Researcher: The target is 6-carboxy-5,6,7,8-tetrahydropterin synthase, a bacterial enzyme, and the binder is a nanobody of 113 residues.

Target sequence: MGTYLVSAEASFSAAHTLAGVDRCDRMHGHDWRIRLTVEVPEDKVGATGMAVDFRTVEALAAEAVADFDHRLLNELEAFKGVSPTAERVALEVSRRVRDRLEAALPEARLYEVEVWETPTYRVVYRP

Starting nanobody: EVQLVESGGGVVQPGGSLRLSCVASRILTDDDIMAWYRQTPGNQRDWLATIVSDDNTLYADSVKGRFTVSRDNAKNTVYLQMNSLRPEDTALYYCRDLRLRYWGQGTLVTVSS

Computed backbone of the complex, before any changes:
């Protein structure tokens, strides 16, 4: 039985500092991008022929990062006591999406979260 | 430049209702994804509700069954109907255009006896 992987992206502009990392203990701003991917079994495709509504995946992605935009990530409660690395961003986005997913897309499961801190540096988190 | 203006906040007793409005400075269409958030002092903004389409609305567990998001595109307005209000619903409420990443200025809701 095959599955579909359905993705949508969101972006935000945020700064962070990383304690104890050479040259990263100063505040650095980035244009971050995430890609949220959900998995739907092929036998769950409805009458529309769509596995899921892309706009719902887009909404989930945008909602997960909405409060990051134009912020110093270190100030956010989600990152209190930790350095807000791309890995930690990916993990937090995953947590937020998982909390909403059953209600939003009951036929889907969270497959992965990709986070680009820069245009070329990315982290992928698979729960 | 898009602006969002929230209104309809006020003081209400527990169990009461309020309807918030968010007026956009541009024409809203069924393709626009709009959301409501709230914030208490010293805390991050909490997501409450998103309207993807008239038939596709999403709610946080804390407000599901009590709050309803809707929109009237002819008036460029998104609404949040809040029923069965509780003291913990006291917050500054924000509207957001998720695709264009704009926030409104907020409207204050106070639930107190």
């Amino acid at each position: 039985m095959g599955t579909y992987l359905v993705s949508a992206e969101a972006s935000f502009s945020a700064a962070h500092t990383l304690a104890g990392v050479d040259r990263c203990d100063r505040m650095h701003g980035h244009d971050w991008r995430i890609r949220l991917t959900v998995e739907v079994p092929e036998d769950k495709v409805g009458a529309t022929g769509m596995a899921v509504d892309f706009r719902t995946v887009e909404a989930l992605a945008a909602e997960a990062v909405a409060d990051f935009d134009h912020r110093l990530l270190n100030e956010l409660e989600a990152f209190k006591g930790v350095s807000p690395t791309a890995e930690r961003v990916a993990l937090e986005v995953s947590r937020r999406v998982r909390d909403r997913l059953e209600a939003a897309l009951p036929e889907a499961r969270l497959y992965e979260v990709e986070v680009w801190e820069t245009p070329t540096y990315r982290v992928v988190y698979r729960p | 430049e898009v602006q969002l203006v929230e209104s309809g906040g006020g003081v209400v007793q527990p169990g009461g209702s309020l309807r918030l409005s968010c007026v956009a400075s541009r024409i809203l269409t069924d393709d626009d994804i709009m959301a409501w958030y709230r914030q208490t002092p010293g805390n991050q903004r909490d997501w409450l509700a998103t309207i993807v389409s008239d038939d596709n609305t999403l709610y946080a567990d804390s407000v599901k069954g009590r709050f309803t998001v809707s929109r009237d595109n002819a008036k460029n307005t998104v609404y949040l109907q809040m029923n069965s209000l509780r003291p913990e619903d006291t917050a500054l409420y924000y509207c957001r255009d998720l695709r264009l990443r704009y926030w409104g200025q907020g409207t204050l809701v106070t639930v107190s006896s």

Where on the target does it sit?

Modeller: On a mostly helical face. Small residues, Ala59, Ala62 and Ala66, lie among charged Arg55, Glu58 and Glu63, with Arg100 and Ala104 alongside. A strand bearing Ser11 to Ser13 and loops bearing Asp69 and Glu77 also contribute. Numbering is sequential along each chain, with no antibody scheme. The structures are computed, as are the effects, which come from comparing predicted interfaces rather than from measurement.

Researcher: The starting nanobody is the current lead, then. What does Arg101Tyr, in its CDR3 loop, do?

Modeller: It is expected to reduce affinity sharply. Arg101 forms a salt bridge with the target's Asp69, rests against Ser11 and hydrogen-bonds to that serine's backbone. Tyrosine has no charge to offer Asp69, a plausible cause. The edited nanobody cannot be placed reliably, so its new contacts are unknown.

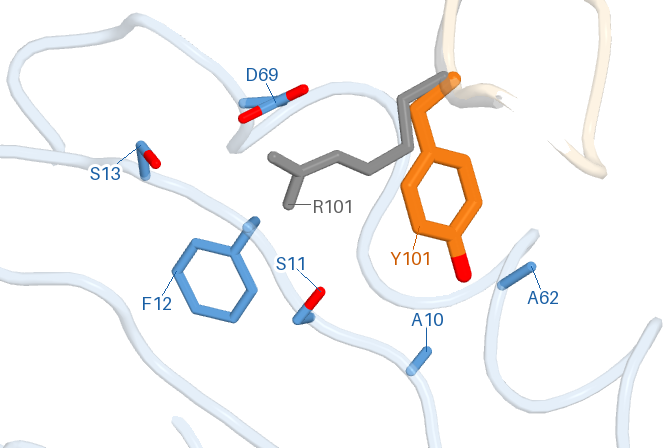
Arg101Tyr overlaid on the lead's pose, with the old side chain gray, the new one orange, and target residues including Ser11 and Asp69 blue. These views use one predicted model apiece and draw its polar contacts as dashes; the discussion ignores those that don't recur across predictions.

Researcher: What about Ile33Trp, in CDR1?

Modeller: The modelled interaction gets much weaker. Ile33 lies against Glu58 and Ala59 on the target helix. With tryptophan no dependable arrangement emerges, perhaps because its double ring needs more room than the helix leaves.

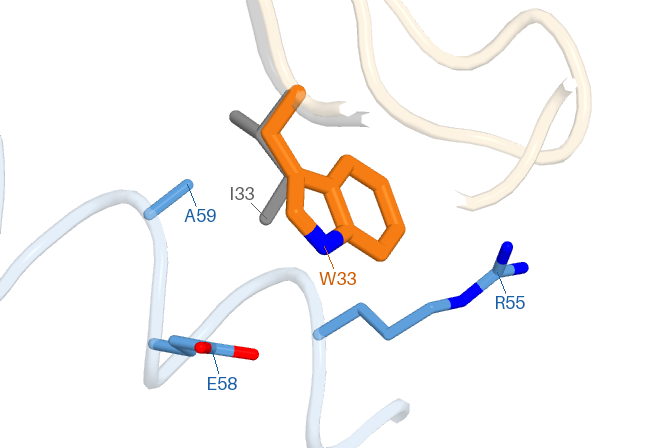
Ile33Trp superimposed on the lead's pose, beside target Arg55, Glu58 and Ala59.

Researcher: How does a design with Thr50Asp in CDR2 and Arg96Gln in CDR3 fare?

Modeller: The pair is predicted to be highly damaging, and its placement is uncertain. Thr50 hydrogen-bonds to the target's Glu63, which aspartate could repel. Arg96 touches target Ala66 and pairs with Asp69, a salt bridge that neutral glutamine cannot make. Either edit could be responsible.

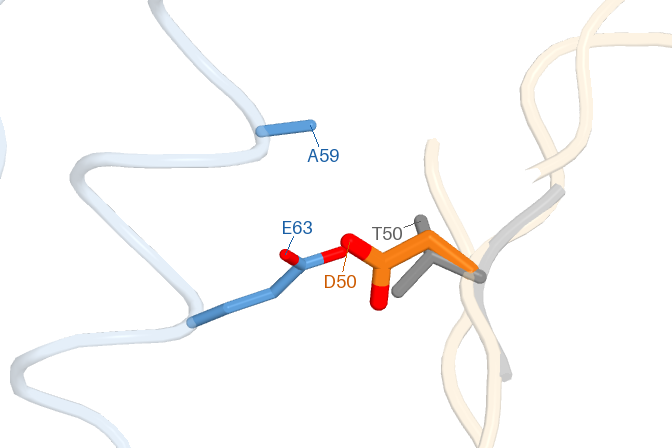
Thr50Asp laid onto the lead's pose, near target Ala59 and Glu63.

Researcher: And Ile33Val?

Modeller: That is expected to reduce affinity greatly, with no clear docking. Valine is just one carbon smaller than isoleucine, but may reach the target's Glu58 and Ala59 less well. Alongside tryptophan, it suggests a position sensitive to fit.

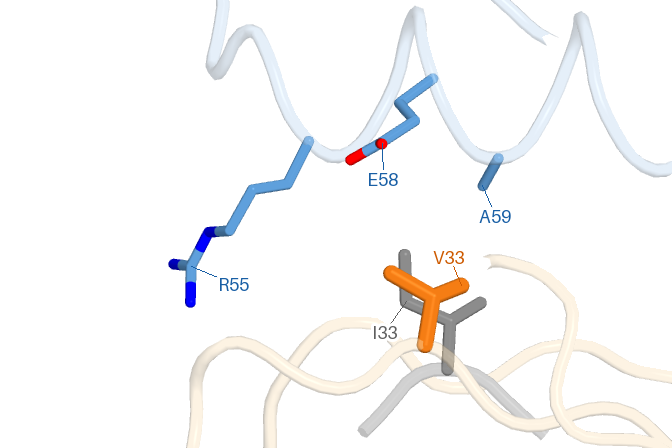
Ile33Val with target Arg55, Glu58 and Ala59.

Researcher: What happens with Ser53Tyr, in CDR2?

Modeller: The modelled interaction becomes far weaker. Ser53 only grazes the target's Arg55, so lost contact explains little. A bulky ring might crowd this edge of the interface, though the structure is too uncertain to show it.

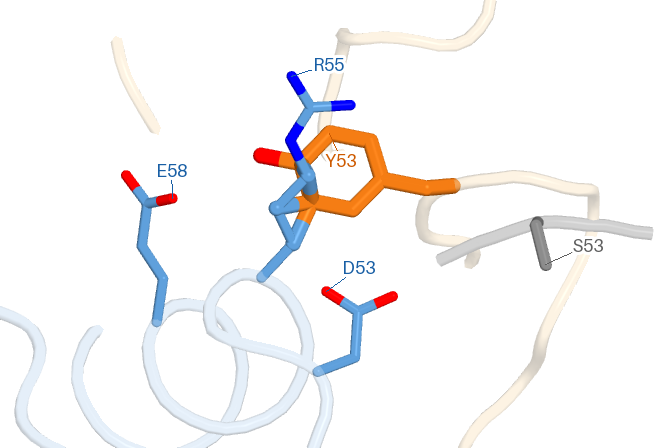
Ser53Tyr near target Asp53, Arg55 and Glu58.

Researcher: What does Leu98Arg do in CDR3?

Modeller: It is predicted to be severely damaging. Leu98 covers the target's Ala62, whose methyl group suits a nonpolar partner. Arginine yields no trustworthy complex, possibly because burying a long, charged side chain there is costly.

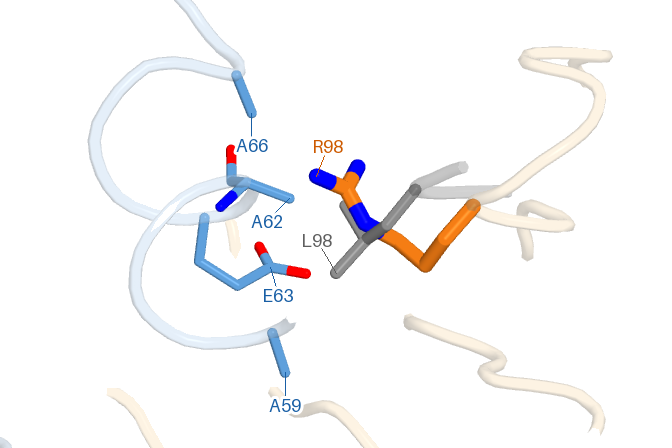
Leu98Arg with target Ala59, Ala62, Glu63 and Ala66.

Researcher: How about Ser53Gly?

Modeller: It is expected to reduce affinity, though less than tyrosine does. Glycine brushes the target's Arg55 just as serine does, so the contacts don't account for the loss. Added flexibility in CDR2 is one possibility.

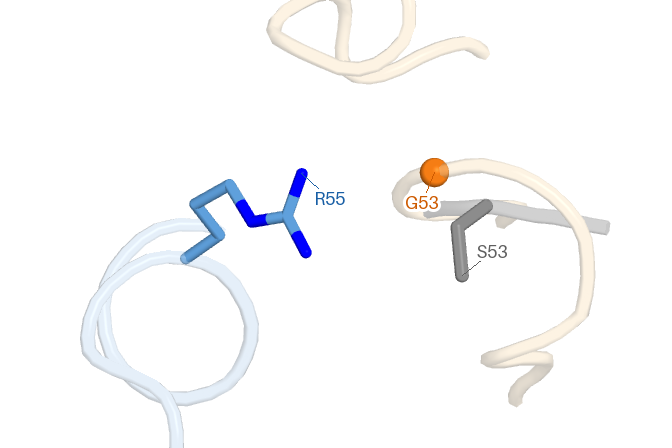
Ser53Gly beside target Arg55.

Researcher: And Leu58Ile, also in the nanobody's CDR2?

Modeller: The modelled interaction weakens greatly. Leu58 leans on the target's Ala104, while the isoleucine design has no reliable position. The two side chains are the same size, so branching closer to the backbone may be what spoils the fit.

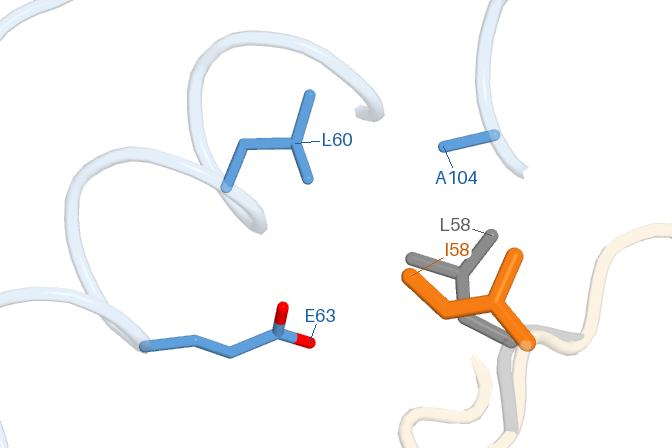
Leu58Ile overlaid on the lead's pose, with target Leu60, Glu63 and Ala104.

Researcher: What if Leu58Val comes with Arg101His?

Modeller: Together they are expected to reduce affinity steeply, leaving the docking unresolved. Valine may fall short of the target's Ala104, and histidine, shorter than arginine and mostly neutral, is probably a poorer partner for Asp69. Their shares cannot be separated.

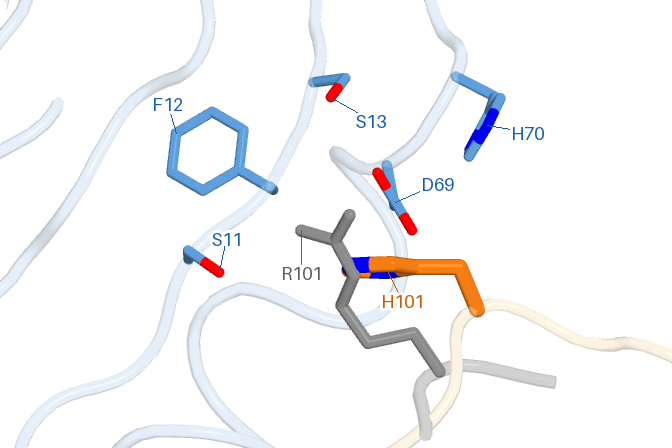
Arg101His superimposed on the lead's pose, near target Ser11, Phe12 and Asp69.

Researcher: And Leu58Trp with Arg101Trp?

Modeller: This design is predicted to be very damaging to binding and gives no credible placement. Large rings replace both the leucine at target Ala104 and the arginine at target Asp69. Crowding, lost charge or both could be at work.

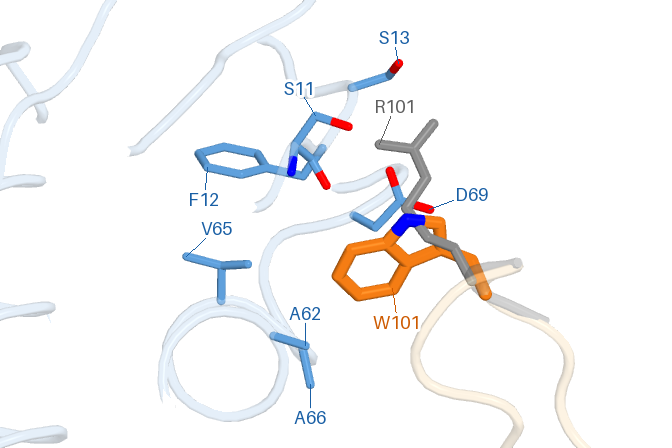
Arg101Trp among target residues including Ser11, Phe12, Ala66 and Asp69.

Researcher: What comes of Asp30Thr in CDR1 with Asn56Asp in CDR2?

Modeller: A much weaker modelled interaction, with uncertain geometry. Asp30 only skims the target's Arg55, while Asn56 hydrogen-bonds to target Thr56. One edit removes a negative charge near an arginine, and the other removes a hydrogen-bond donor and adds a charge near target Asp53. Either might matter.

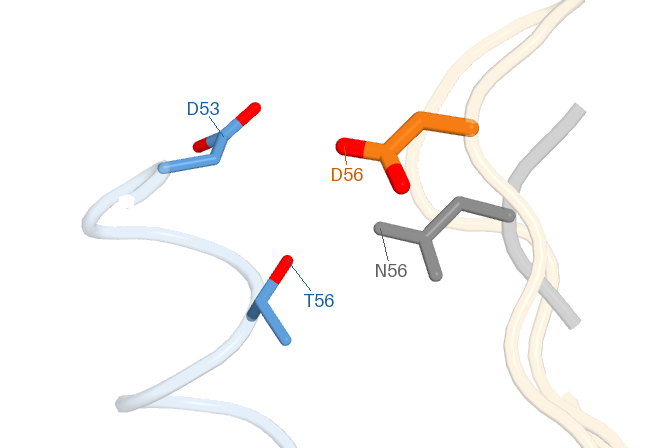
Asn56Asp with target Asp53 and Thr56.

Researcher: How do Asn56Ser and Arg101Glu do together?

Modeller: They are expected to reduce affinity markedly, and no convincing complex appears. Serine may be too short to keep the bond to target Thr56, while glutamate would face Asp69 with a like charge. Neither effect is isolated here.

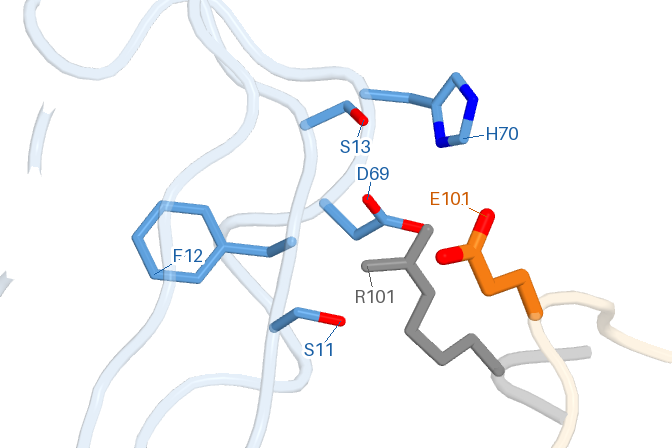
Arg101Glu near target Ser11, Ser13, Asp69 and His70.

Researcher: What about Arg101Ile alone?

Modeller: It is predicted to be strongly damaging. A hydrocarbon side chain can replace neither arginine's salt bridge to target Asp69 nor its hydrogen bond to Ser11. That is a likely cause, although the new contacts cannot be read with confidence.

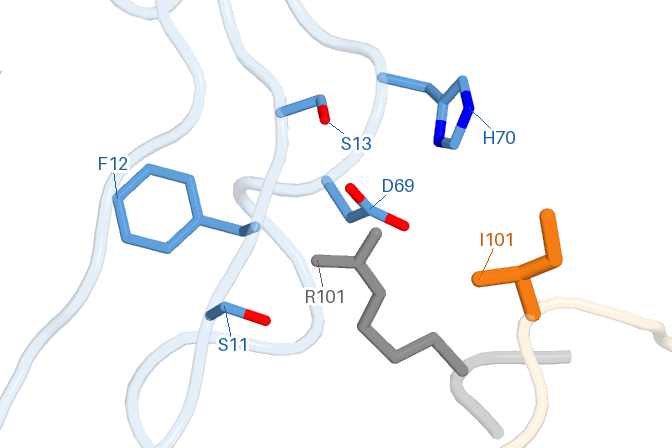
Arg101Ile beside target Ser11, Phe12 and Asp69.

Researcher: And Val52Pro with Leu58Ile, both in CDR2?

Modeller: The modelled interaction gets far weaker, with no settled orientation. In the current lead, still the starting nanobody, Val52 meets target Arg55 and Leu58 meets Ala104. Proline could distort the loop, but Leu58Ile causes a large loss by itself, so proline's part is unknown.

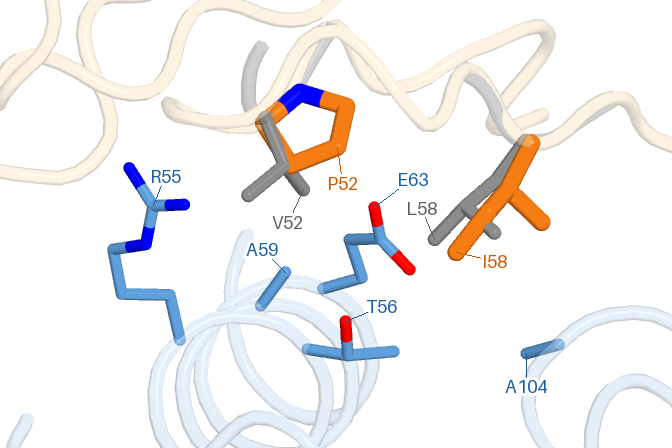
Val52Pro and Leu58Ile laid onto the lead's pose, with target Arg55, Thr56 and Ala104.

Researcher: What does Leu98Ala do?

Modeller: It is expected to enhance affinity, and this design becomes the current lead. Leucine sits against the target's Ala62, whereas alanine hardly reaches it, so the contacts don't explain the gain. A small nonpolar residue may let CDR3 settle more easily.

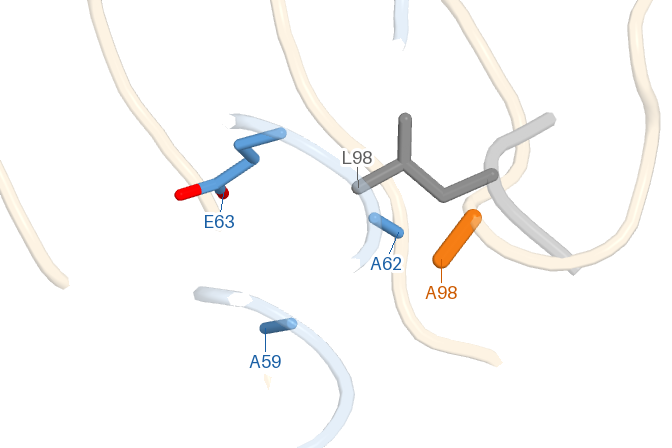
Leu98Ala with target Ala59, Ala62 and Glu63.

Researcher: With Ala98 in place, what about Arg101Asn?

Modeller: The modelled interaction gets weaker, so Arg101 stays. Asparagine touches and hydrogen-bonds to the target's Asp69, but the salt bridge and the Ser11 contacts disappear. A short, neutral amide seems to do only part of arginine's job.

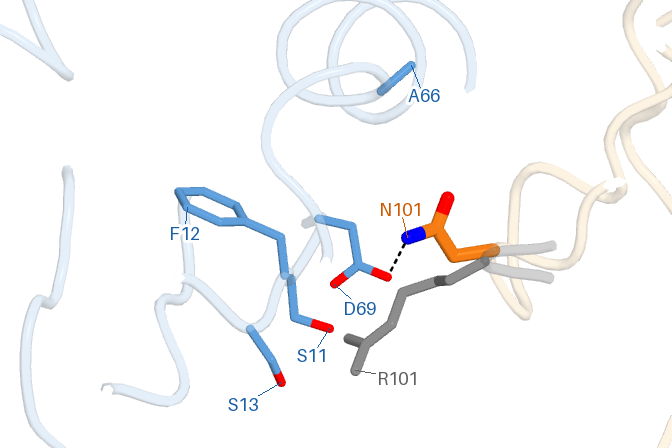
Arg101Asn near target Ser11, Ala66 and Asp69.

Researcher: How does Ile33Leu fare together with Ala98Leu?

Modeller: The pair is predicted to be highly advantageous and gives the new current lead. Leu33 keeps isoleucine's contacts with target Glu58 and Ala59, though not the one with Arg55 seen in the Ala98 design. Leu98 now lies against Ala62 and Glu63, and the nanobody's framework Tyr37 gains a hydrogen bond to the Glu63 backbone.

Since Ala98Leu restores the original residue, this design differs from the start only by Ile33Leu, which therefore accounts for its large predicted gain over the start. Leucine branches farther from the backbone than isoleucine or valine and is much smaller than tryptophan, so it may seat the helix better.

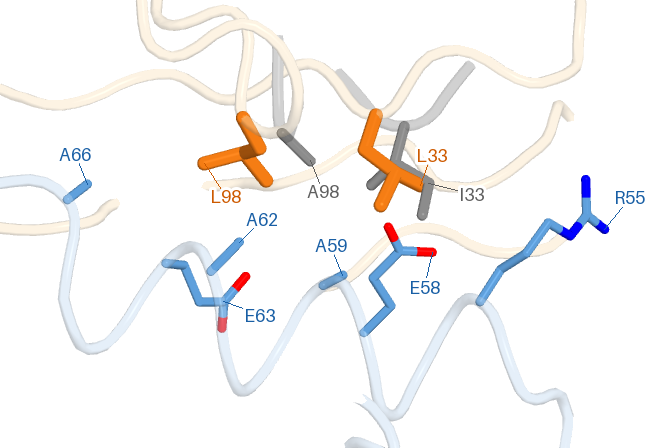
Ile33Leu and Ala98Leu with target residues including Glu58, Ala59, Ala62 and Glu63.

Researcher: From there, what do Val52Ile and Leu98Val do?

Modeller: They are expected to reduce affinity, and neither is kept. Ile52 retains the contact with target Arg55 and adds Thr56 and Ala59, but Val98 loses Glu63 and scarcely meets Ala62. Elsewhere, the nanobody's Tyr37 and Gln44 lose hydrogen bonds to the backbones of Glu63 and Glu77, respectively, and its Arg96 leaves Ala66. The pair may shift the whole interface, outweighing the local gain in packing.

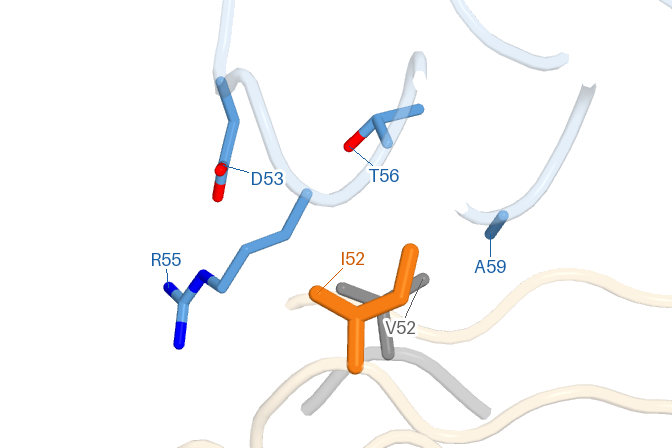
Val52Ile beside target Asp53, Arg55, Thr56 and Ala59.

Researcher: And Arg99Tyr, in CDR3?

Modeller: The modelled interaction gets much weaker, and the current lead stands. Arg99 lies along the target's Glu58 and forms a salt bridge with it. The tyrosine design has no reliable placement, probably because that charge pairing is lost.

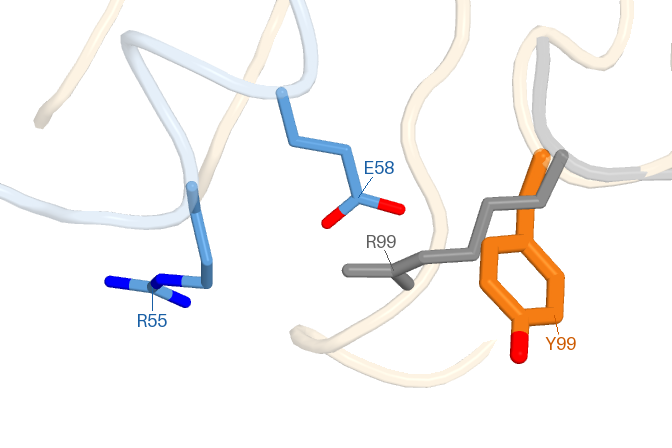
Arg99Tyr overlaid on the lead's pose, with target Arg55 and Glu58.

Researcher: Which design is best overall?

Modeller: The one carrying Ile33Leu alone. Its interface is confidently predicted, and its expected affinity is far above that of the start.

Final nanobody: EVQLVESGGGVVQPGGSLRLSCVASRILTDDDLMAWYRQTPGNQRDWLATIVSDDNTLYADSVKGRFTVSRDNAKNTVYLQMNSLRPEDTALYYCRDLRLRYWGQGTLVTVSS

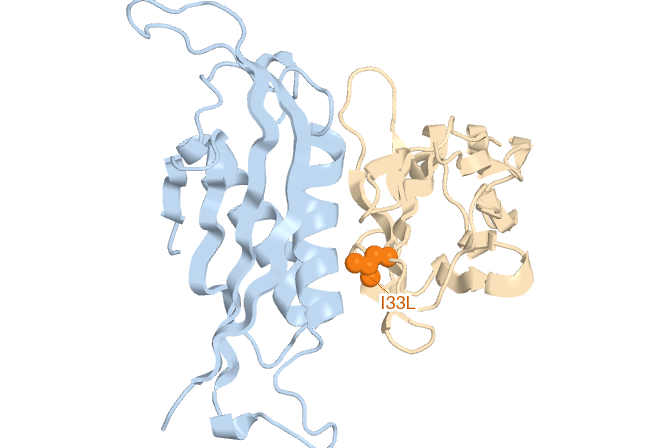
The whole final complex, with the target pale blue, the nanobody pale orange and the Ile33Leu side chain as orange spheres.

Researcher: So what does this target want from a binder?

Modeller: The predictions favor well-fitted nonpolar side chains over the target's alanines, with arginines facing nearby acids. On the nanobody, that means leucine at 33 against target Glu58 and Ala59, and leucine at 58 against Ala104. Position 98, over Ala62, takes leucine in the best design, although alanine is favored when 33 is isoleucine. The nanobody's Arg99 pairs with Glu58, and its Arg96 and Arg101 with Asp69, though single edits support only Arg99 and Arg101. In the final model, Arg101 also rests on target Ser11 and Phe12 and hydrogen-bonds to Ser13.

Around these, the favored design keeps hydrogen-bonding partners for the target: Tyr37, Trp47 and Thr50 for Glu63, Asn56 for Thr56, and Gln44 for the backbone of Glu77 and Ala78. Its Tyr37 and Trp103 cover Ala66, and its Val52 meets Arg55.

The predictions argue against removing the positive charge at nanobody positions 99 or 101, placing arginine at 98, or exchanging Ser53 for tyrosine or glycine. They also disfavor tryptophan or valine at 33 and isoleucine at 58, where a side chain appears to need a matching shape as well as a nonpolar surface.